# Mutating a nanobody against a rubrerythrin domain

The target is a rubrerythrin diiron-binding domain-containing protein from an Acidobacteriota bacterium.

Target sequence: MQILTVLSAIESIETSVAKLYEWFSDNFTADREASGFFFRLAMQERSHATMVAFSKGLVRRSPNDFSAIDFDMALVDDLLQTVTDFRTQNPQPSLVQALDFSMAIESHAAEGIHRTTVIQSNPDVSKMINSLAKADHEHFKLLKDYADKVRRRTKIADGMASAS

Starting nanobody, numbered sequentially along the chain: EVQLVESGGGLVQPGGSLRLSCAASGRNVEKFSFGWFRQAPGKGRELVASILRNQKFTYYPDSVEGRFTISRDNAKRMVYLQMNSLRAEDTAVYYCAAWQLADDGGPDDYWGQGTQVTVSS

Modelled complex:
């Protein structure tokens, strides 16, 4: 599998996730914190997509033979389809649904494509991809922390309503 | 189709200010979100500011937050980037970009040709 095919897959993942998070931001316009949280993640994912696009340009301008990268591209197709299906099946997701789905996406097996790419590409491309892998880990932690906060707030609000 | 033309780049001393402008033309420009990206030599394009189509949110990475401000004027179809307290590491080609959430798998992003900003003593 050529490096350009793998970089295109990574770009597609980053773009699809960026669009998902911006869509969540639009769905939560009445909740400023939630809308802003997803907008910030969407912009970070979009920035990642442009970094990958640049790396594809570097590879094209230096047409050296690259080692084949062995990764199950069906995992990429599954992630992309899962995102599309979620939006179709949940046109008005709850905040908890959005956070839980986002965590599932950030931990999807297709994210392993970054590790494979880092091992088998040139140093400049490897460094860029490694930084994306670190950002994905940070996104999962942010999502988890926020989901925990939201669940605690829901529990408190339910307790207050019961006390009235 | 959307077309973007940047202007306002130039040479400035460290600590100085510049205001970049992006003239947007085409159909439904008011429905687009906008961003400014920069590209230093040998590096990828880095998002440095963005503004949602409804103008409710802006985004800045930590490297420029507090120094850069994006704004838009839908009546004039202009997007601006005010850059203050400029540093040598802000030297780059700055690109205006536009995108919509809608649809479908084609290229979603439109880009200007870029304007050079050079911060040098």
């Amino acid at each position: 599998m050529q490096i350009l095919t793998v970089l295109s897959a990574i770009e597609s993942i980053e773009t699809s996730v960026a669009k998902l998070y911006e869509w969540f931001s639009d769905n939560f316009t009445a909740d400023r914190e939630a809308s802003g949280f997803f907008f910030r993640l969407a912009m970070q994912e979009r920035s990642h997509a442009t970094m990958v696009a640049f790396s594809k340009g570097l590879v094209r301008r230096s047409p050296n033979d690259f080692s084949a990268i062995d990764f199950d591209m069906a995992l990429v197709d599954d992630l992309l389809q899962t995102v599309t299906d979620f939006r179709t099946q949940n046109p008005q997701p709850s905040l908890v649904q959005a956070l839980d789905f986002s965590m599932a996406i950030e931990s999807h097996a297709a994210e392993g494509i970054h590790r494979t790419t880092v091992i088998q590409s040139n140093p400049d491309v490897s460094k860029m991809i490694n930084s994306l892998a670190k950002a994905d880990h940070e996104h999962f932690k942010l999502l988890k922390d926020y989901a925990d906060k939201v669940r605690r707030r829901t529990k408190i609000a339910d307790g207050m309503a019961s006390a009235s | 189709e959307v077309q973007l033309v940047e202007s306002g780049g130039g040479l400035v001393q460290p600590g100085g200010s510049l205001r970049l402008s992006c003239a947007a033309s085409g159909r439904n420009v008011e429905k687009f979100s906008f961003g400014w990206f920069r590209q230093a030599p040998g590096k990828g394009r880095e998002l440095v500011a963005s503004i949602l189509r409804n103008q409710k949110f802006t985004y800045y990475p930590d490297s420029v937050e507090g120094r850069f401000t994006i704004s838009r004027d839908n009546a004039k179809r202009m997007v601006y980037l005010q850059m203050n307290s400029l540093r040598a590491e802000d030297t780059a080609v700055y690109y205006c970009a536009a995108w919509q959430l809608a649809d479908d798998g084609g290229p979603d992003d439109y880009w200007g040709q870029g304007t050079q900003v050079t911060v040098s003593s």

Every structure and binding outcome described here is computed rather than measured.

## F57Y

When introduced into this binder, F57Y is predicted to impair binding. In the starting design, our first baseline, F57 of CDR2 rests against target R32, S35, G36 and F39. Tyrosine adds only a hydroxyl, but the mutant cannot be placed reliably, so contacts offer no explanation.

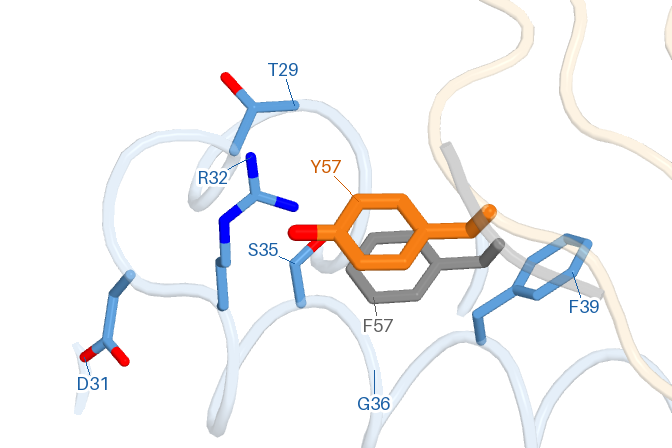
F57Y near target R32, S35, G36 and F39, with the old side chain gray, the new one orange and target residues blue. The close-ups each come from a single predicted structure, whose polar contacts are dashed; the text goes by what most predictions agree on, which may be fewer bonds.

## S33T

What is modeled here is S33T, and it appears to enhance binding. This CDR1 position trades a hydrogen bond to target E22 for contact with target F39, while binder D108 loses its salt bridge to target K19. Threonine's extra methyl plausibly suits the aromatic ring. This mutant becomes the baseline.

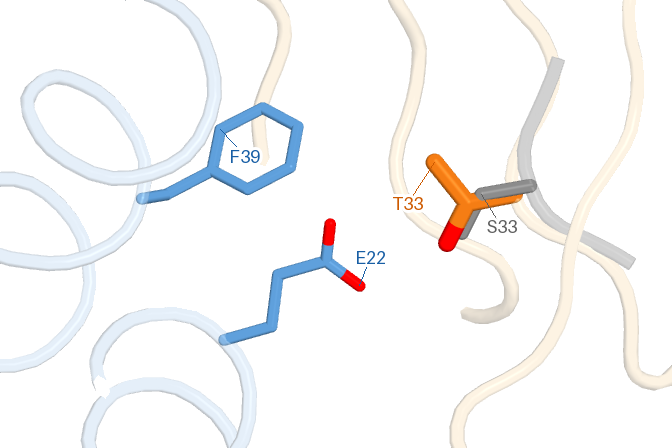
S33T with target E22 and F39.

## N28G + L101P + P107N

With N28G + L101P + P107N on the binder, predicted affinity roughly matches the baseline. Positions 28 (CDR1) and 107 (CDR3) make no steady target contact before or after. In CDR3, L101 touches target K19 and W23, whereas proline touches E22. New hydrogen bonds, from binder T33 to target E22 and from the binder's A102 backbone to target R87, bring no net gain. The baseline stays.

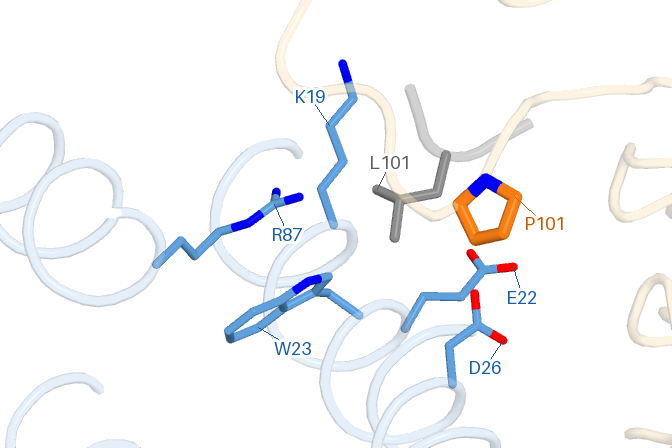
L101P with target K19, E22 and W23.

## Y59H

The modeled interaction of the Y59H mutant loses a great deal of strength against the baseline. Y59 in CDR2 spans target F39, R40, M43 and Q44, and the smaller histidine misses Q44. Binder K56 also loses its hydrogen bond to the target's T29 backbone, and binder D62 its salt bridge to target R40. The larger ring may brace this whole region, and Y59 is retained.

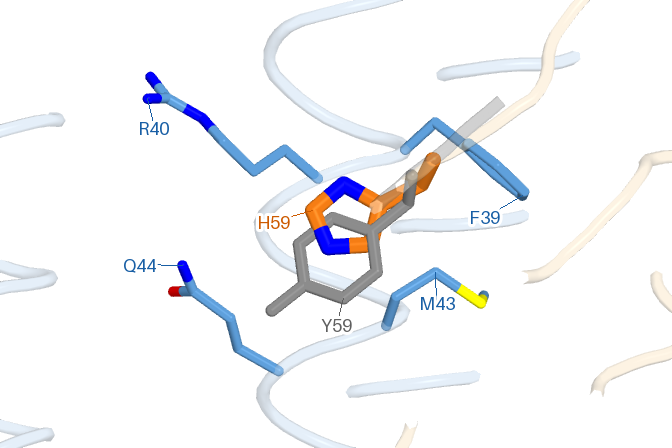
Y59H with target F39, R40, M43 and Q44.

## P107N

Once P107N is made alone, the predicted interaction is preserved. Neither residue steadily contacts the target, which probably explains the tolerance. A backbone hydrogen bond appears between binder L47 and target S47, but the baseline is unchanged.

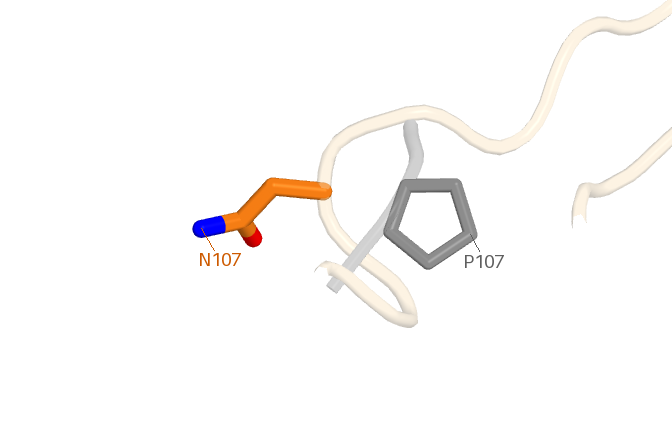
P107N, with the old binder laid onto the new pose and no target residue close enough to draw.

## L52N + W99H + P107N

Relative to the baseline, L52N + W99H + P107N seems to favor complex formation in the model. Position 52 in CDR2 still touches target F39, and 107 stays clear. In CDR3, H99 keeps tryptophan's hydrogen bond to target E22 and its contact with R46, leaves M43, and nestles against E22. Binder T33 gains a hydrogen bond to E22 and binder S50 reaches F39, while the binder's R45 backbone loses its bond to target T50.

A smaller, polar ring may fit better between the charged E22 and R46. P107N is neutral alone, but neither other mutation is isolated, so the credit is shared. All three enter the baseline.

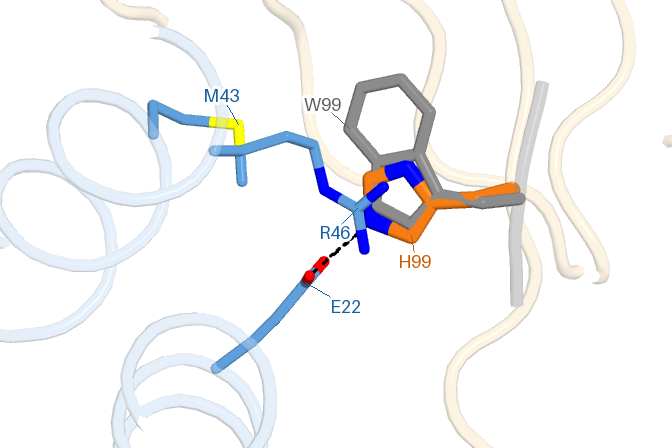
W99H with target E22, M43 and R46.

## T33R

When introduced into this binder, T33R is expected to impair binding. Arginine keeps threonine's contacts with target F39 and M43 and replaces its hydrogen bond to E22 with a salt bridge, but brings positive charge near target R46. Binder S50 and Y59 lose F39, and binder L47 loses target S47. Repulsion and crowding probably outweigh the salt bridge, and T33 stays.

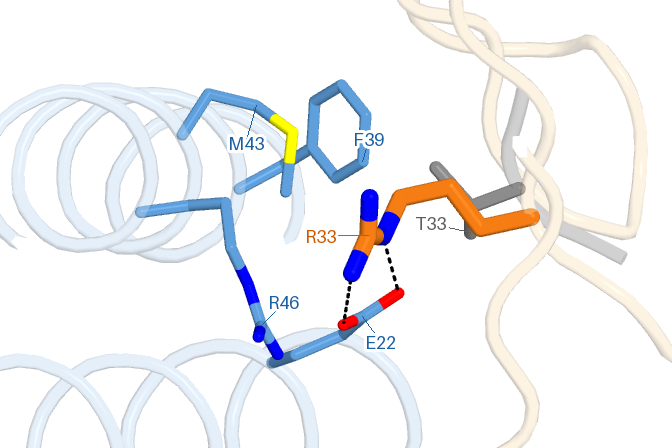
T33R with target E22, F39, M43 and R46.

## F57Y on the current baseline

What is modeled now is F57Y again, and it appears to leave binding unaffected. Tyrosine touches the same target residues as phenylalanine: R32, S35, G36 and F39. Its earlier penalty seems to depend on the surrounding binder sequence. The mutation is not kept.

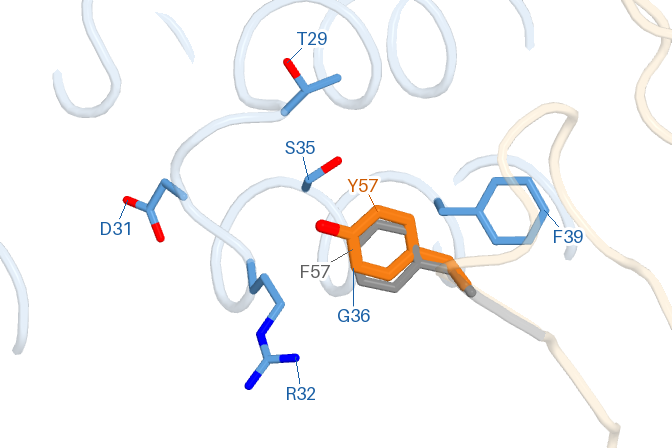
F57Y with target R32, S35, G36 and F39.

## D109N

With D109N on the binder, computed affinity is level with the baseline. This CDR3 residue's salt bridge to target R46 becomes a hydrogen bond, suggesting that a neutral polar partner suffices. D109 remains.

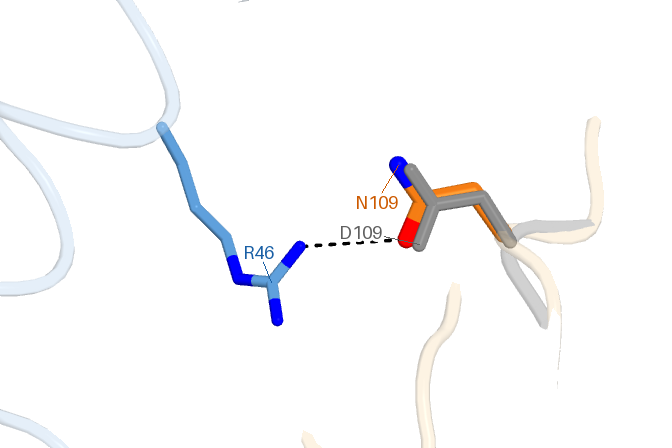
D109N with target R46.

## L101M

The modeled interaction of the L101M mutant keeps the strength of the baseline. Methionine, hydrophobic and similar in size to leucine, covers the same target residues, K19, E22 and W23. L101 is retained.

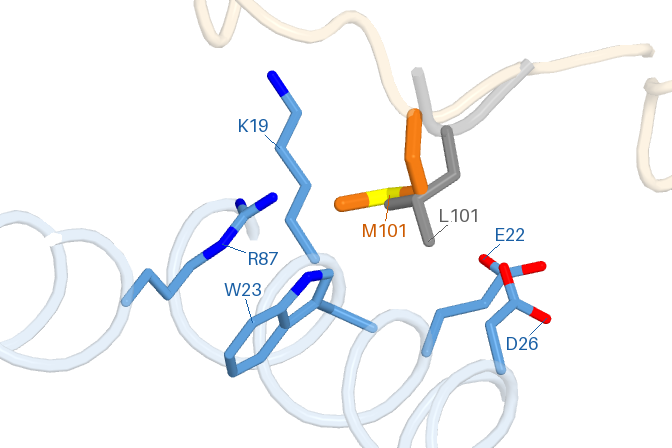
L101M with target K19, E22 and W23.

## S50I + F57N + H99K

Once S50I + F57N + H99K is made, the predicted interaction is severely undermined, and no trustworthy pose emerges. In the baseline, S50 of CDR2 sits against target F39 and M43, F57 also touches F39, and H99 meets target E22 and R46. Isoleucine might crowd the site, or lysine might repel R46, but this mutant cannot separate the causes. It is discarded.

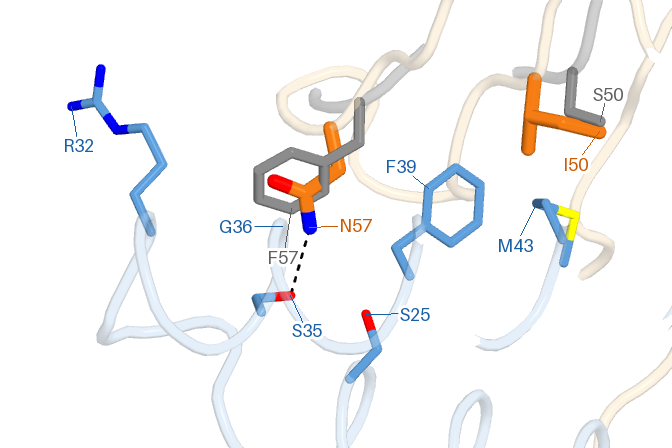
F57N and S50I with target S35, G36, F39 and M43.

## T33N

Relative to the baseline, T33N is predicted to strongly disfavor complex formation. Asparagine only grazes target E22 and F39, giving up threonine's hydrogen bond and its contact with M43. Binder H99 loses E22, and binder Y59 loses F39. Threonine's compact pairing of hydroxyl and methyl seems hard to replace, and it stays.

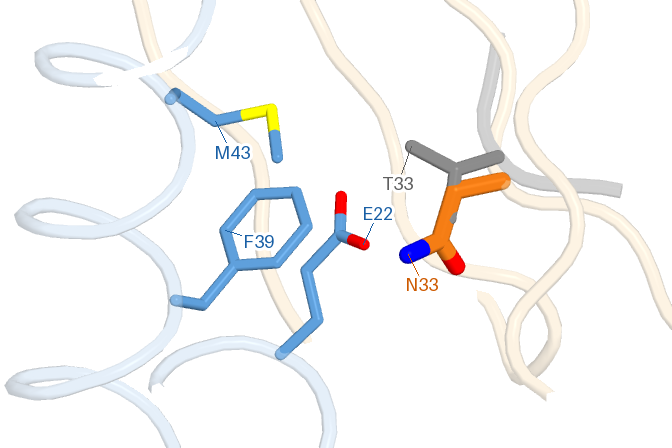
T33N with target E22, F39 and M43.

## T33N + I51L + Y59R

When introduced together, T33N + I51L + Y59R greatly impair predicted binding, leaving the binder's placement uncertain. T33N is already damaging alone, and Y59R swaps a broadly engaged ring for a positive charge beside target R40. The effect of changing I51, a CDR2 residue that just brushes target F39, is unknown. The baseline stands.

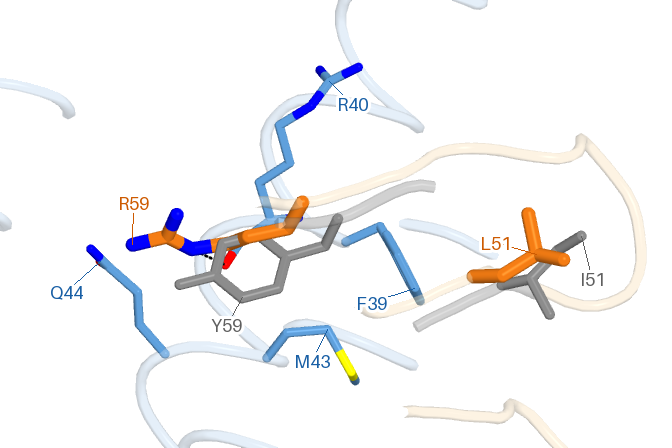
Y59R and I51L with target F39, R40, M43 and Q44.

## S50F + R53Y + Y59K

What is modeled here is S50F + R53Y + Y59K, and it appears to impair binding severely. With no dependable pose, the reasons are conjecture. Phenylalanine adds bulk where serine meets target F39 and M43, and lysine replaces the Y59 ring beside target R40. R53 in CDR2 has only marginal contact with target D26 in this baseline. None of these mutations is kept.

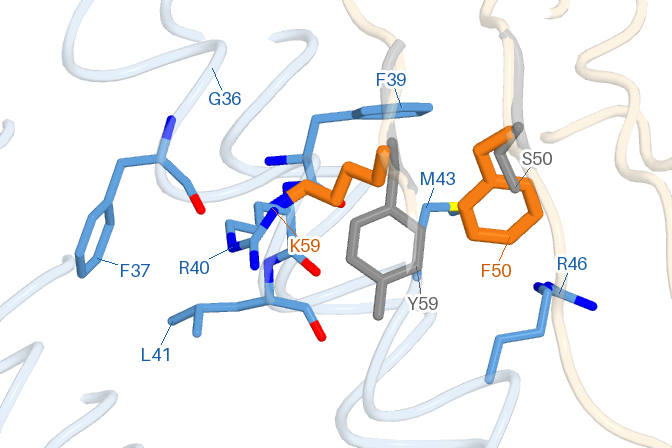
Y59K and S50F, laid onto the baseline's pose, with target F39, R40 and M43.

## F57N

With F57N alone on the binder, predicted affinity increases over the baseline. Asparagine gives up the ring's contacts with target R32 and G36, still touches F39, and hydrogen-bonds to target S25 and S35. A short amide probably suits these serines better than either aromatic ring does. The earlier loss with S50I + F57N + H99K therefore points to the other two mutations or to the combination. F57N joins the baseline.

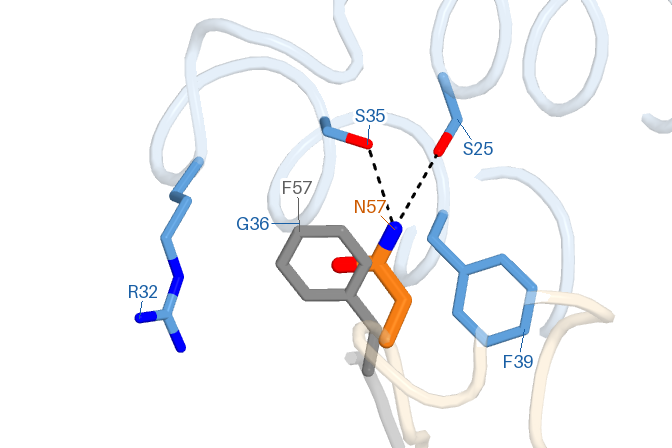
F57N with target S25, S35 and F39.

## L101P

The modeled interaction of the L101P mutant is about as strong as the baseline's. Proline keeps target E22 but loses K19 and W23. Binder A102 moves against K19, perhaps compensating. L101 stays.

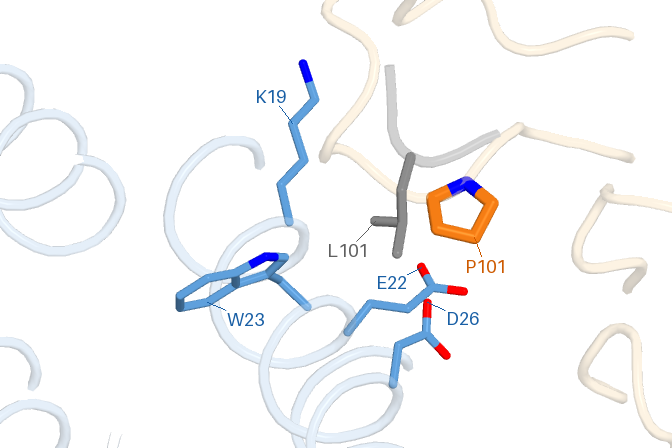
L101P with target K19, E22 and W23.

## R53K

Once R53K is made, the computed interaction is preserved. In this baseline R53 forms a salt bridge with target D26, and lysine does likewise, so either positive side chain seems adequate. Binder N57 loses its bond to target S25 without evident cost. R53 is retained.

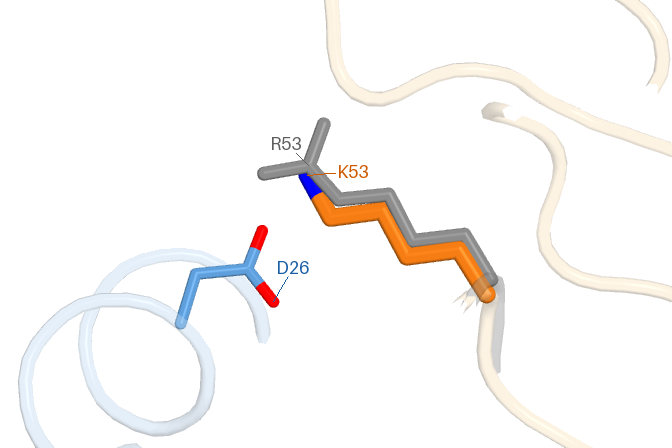
R53K with target D26.

## A102Q + D103W + G105Q

Relative to the baseline, A102Q + D103W + G105Q seems to leave modeled complex formation unaffected. In CDR3, position 102 gains a backbone hydrogen bond to target K19, while 105 loses its faint contact there. D103 only skims target R87, whereas tryptophan lies across K19, L20, W23 and R87. Binder N57 also bonds to the target's G36 backbone. The contacts do not explain why this larger interface brings no gain, and the baseline stays.

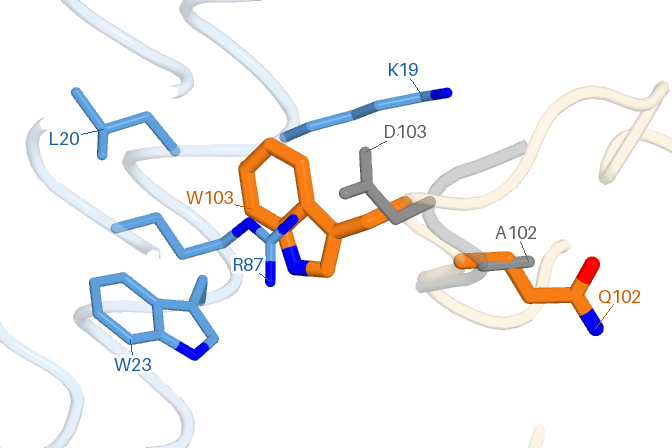
D103W and A102Q with target K19, L20, W23 and R87.

## What the target wants from a binder

The best design carries S33T + L52N + F57N + W99H + P107N. Its modeled interface is confident, and it is predicted to bind far better than the starting nanobody.

Final sequence: EVQLVESGGGLVQPGGSLRLSCAASGRNVEKFTFGWFRQAPGKGRELVASINRNQKNTYYPDSVEGRFTISRDNAKRMVYLQMNSLRAEDTAVYYCAAHQLADDGGNDDYWGQGTQVTVSS

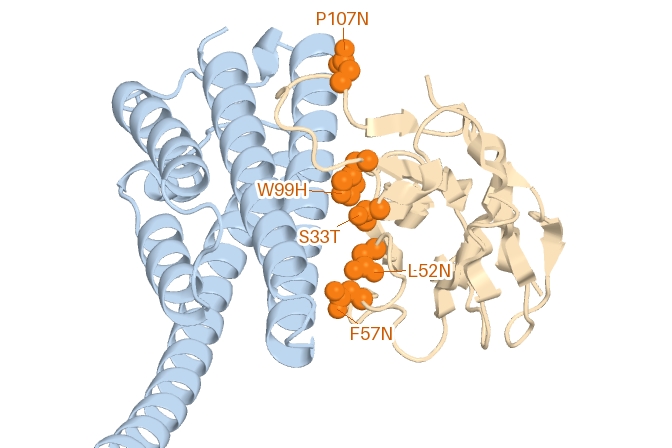
The final complex, with the target pale blue, the binder pale orange and side chains that differ from the start as orange spheres.

The predictions favor a close fit around target F39 and M43, with polar partners alongside. Binder position 33 does best with threonine, which touches both and hydrogen-bonds to target E22. Position 59 favors tyrosine, spanning F39 to Q44, and position 57 favors asparagine, reaching the target's serines. H99, between target E22 and R46, and N52, against F39, are supported only as part of a combination.

Salt bridges from binder R53, D62 and D109 to target D26, R40 and R46 complete the interface, though K53 and N109 serve about equally well. Binder positions 101 and 107 are tolerant, and added contacts from 102 and 103 bring no predicted benefit.

The predictions argue against arginine or asparagine at binder position 33 and histidine at 59. Bulk at 50 and positive side chains at 59 or 99 also warrant caution, although the evidence against them comes only from combined mutations.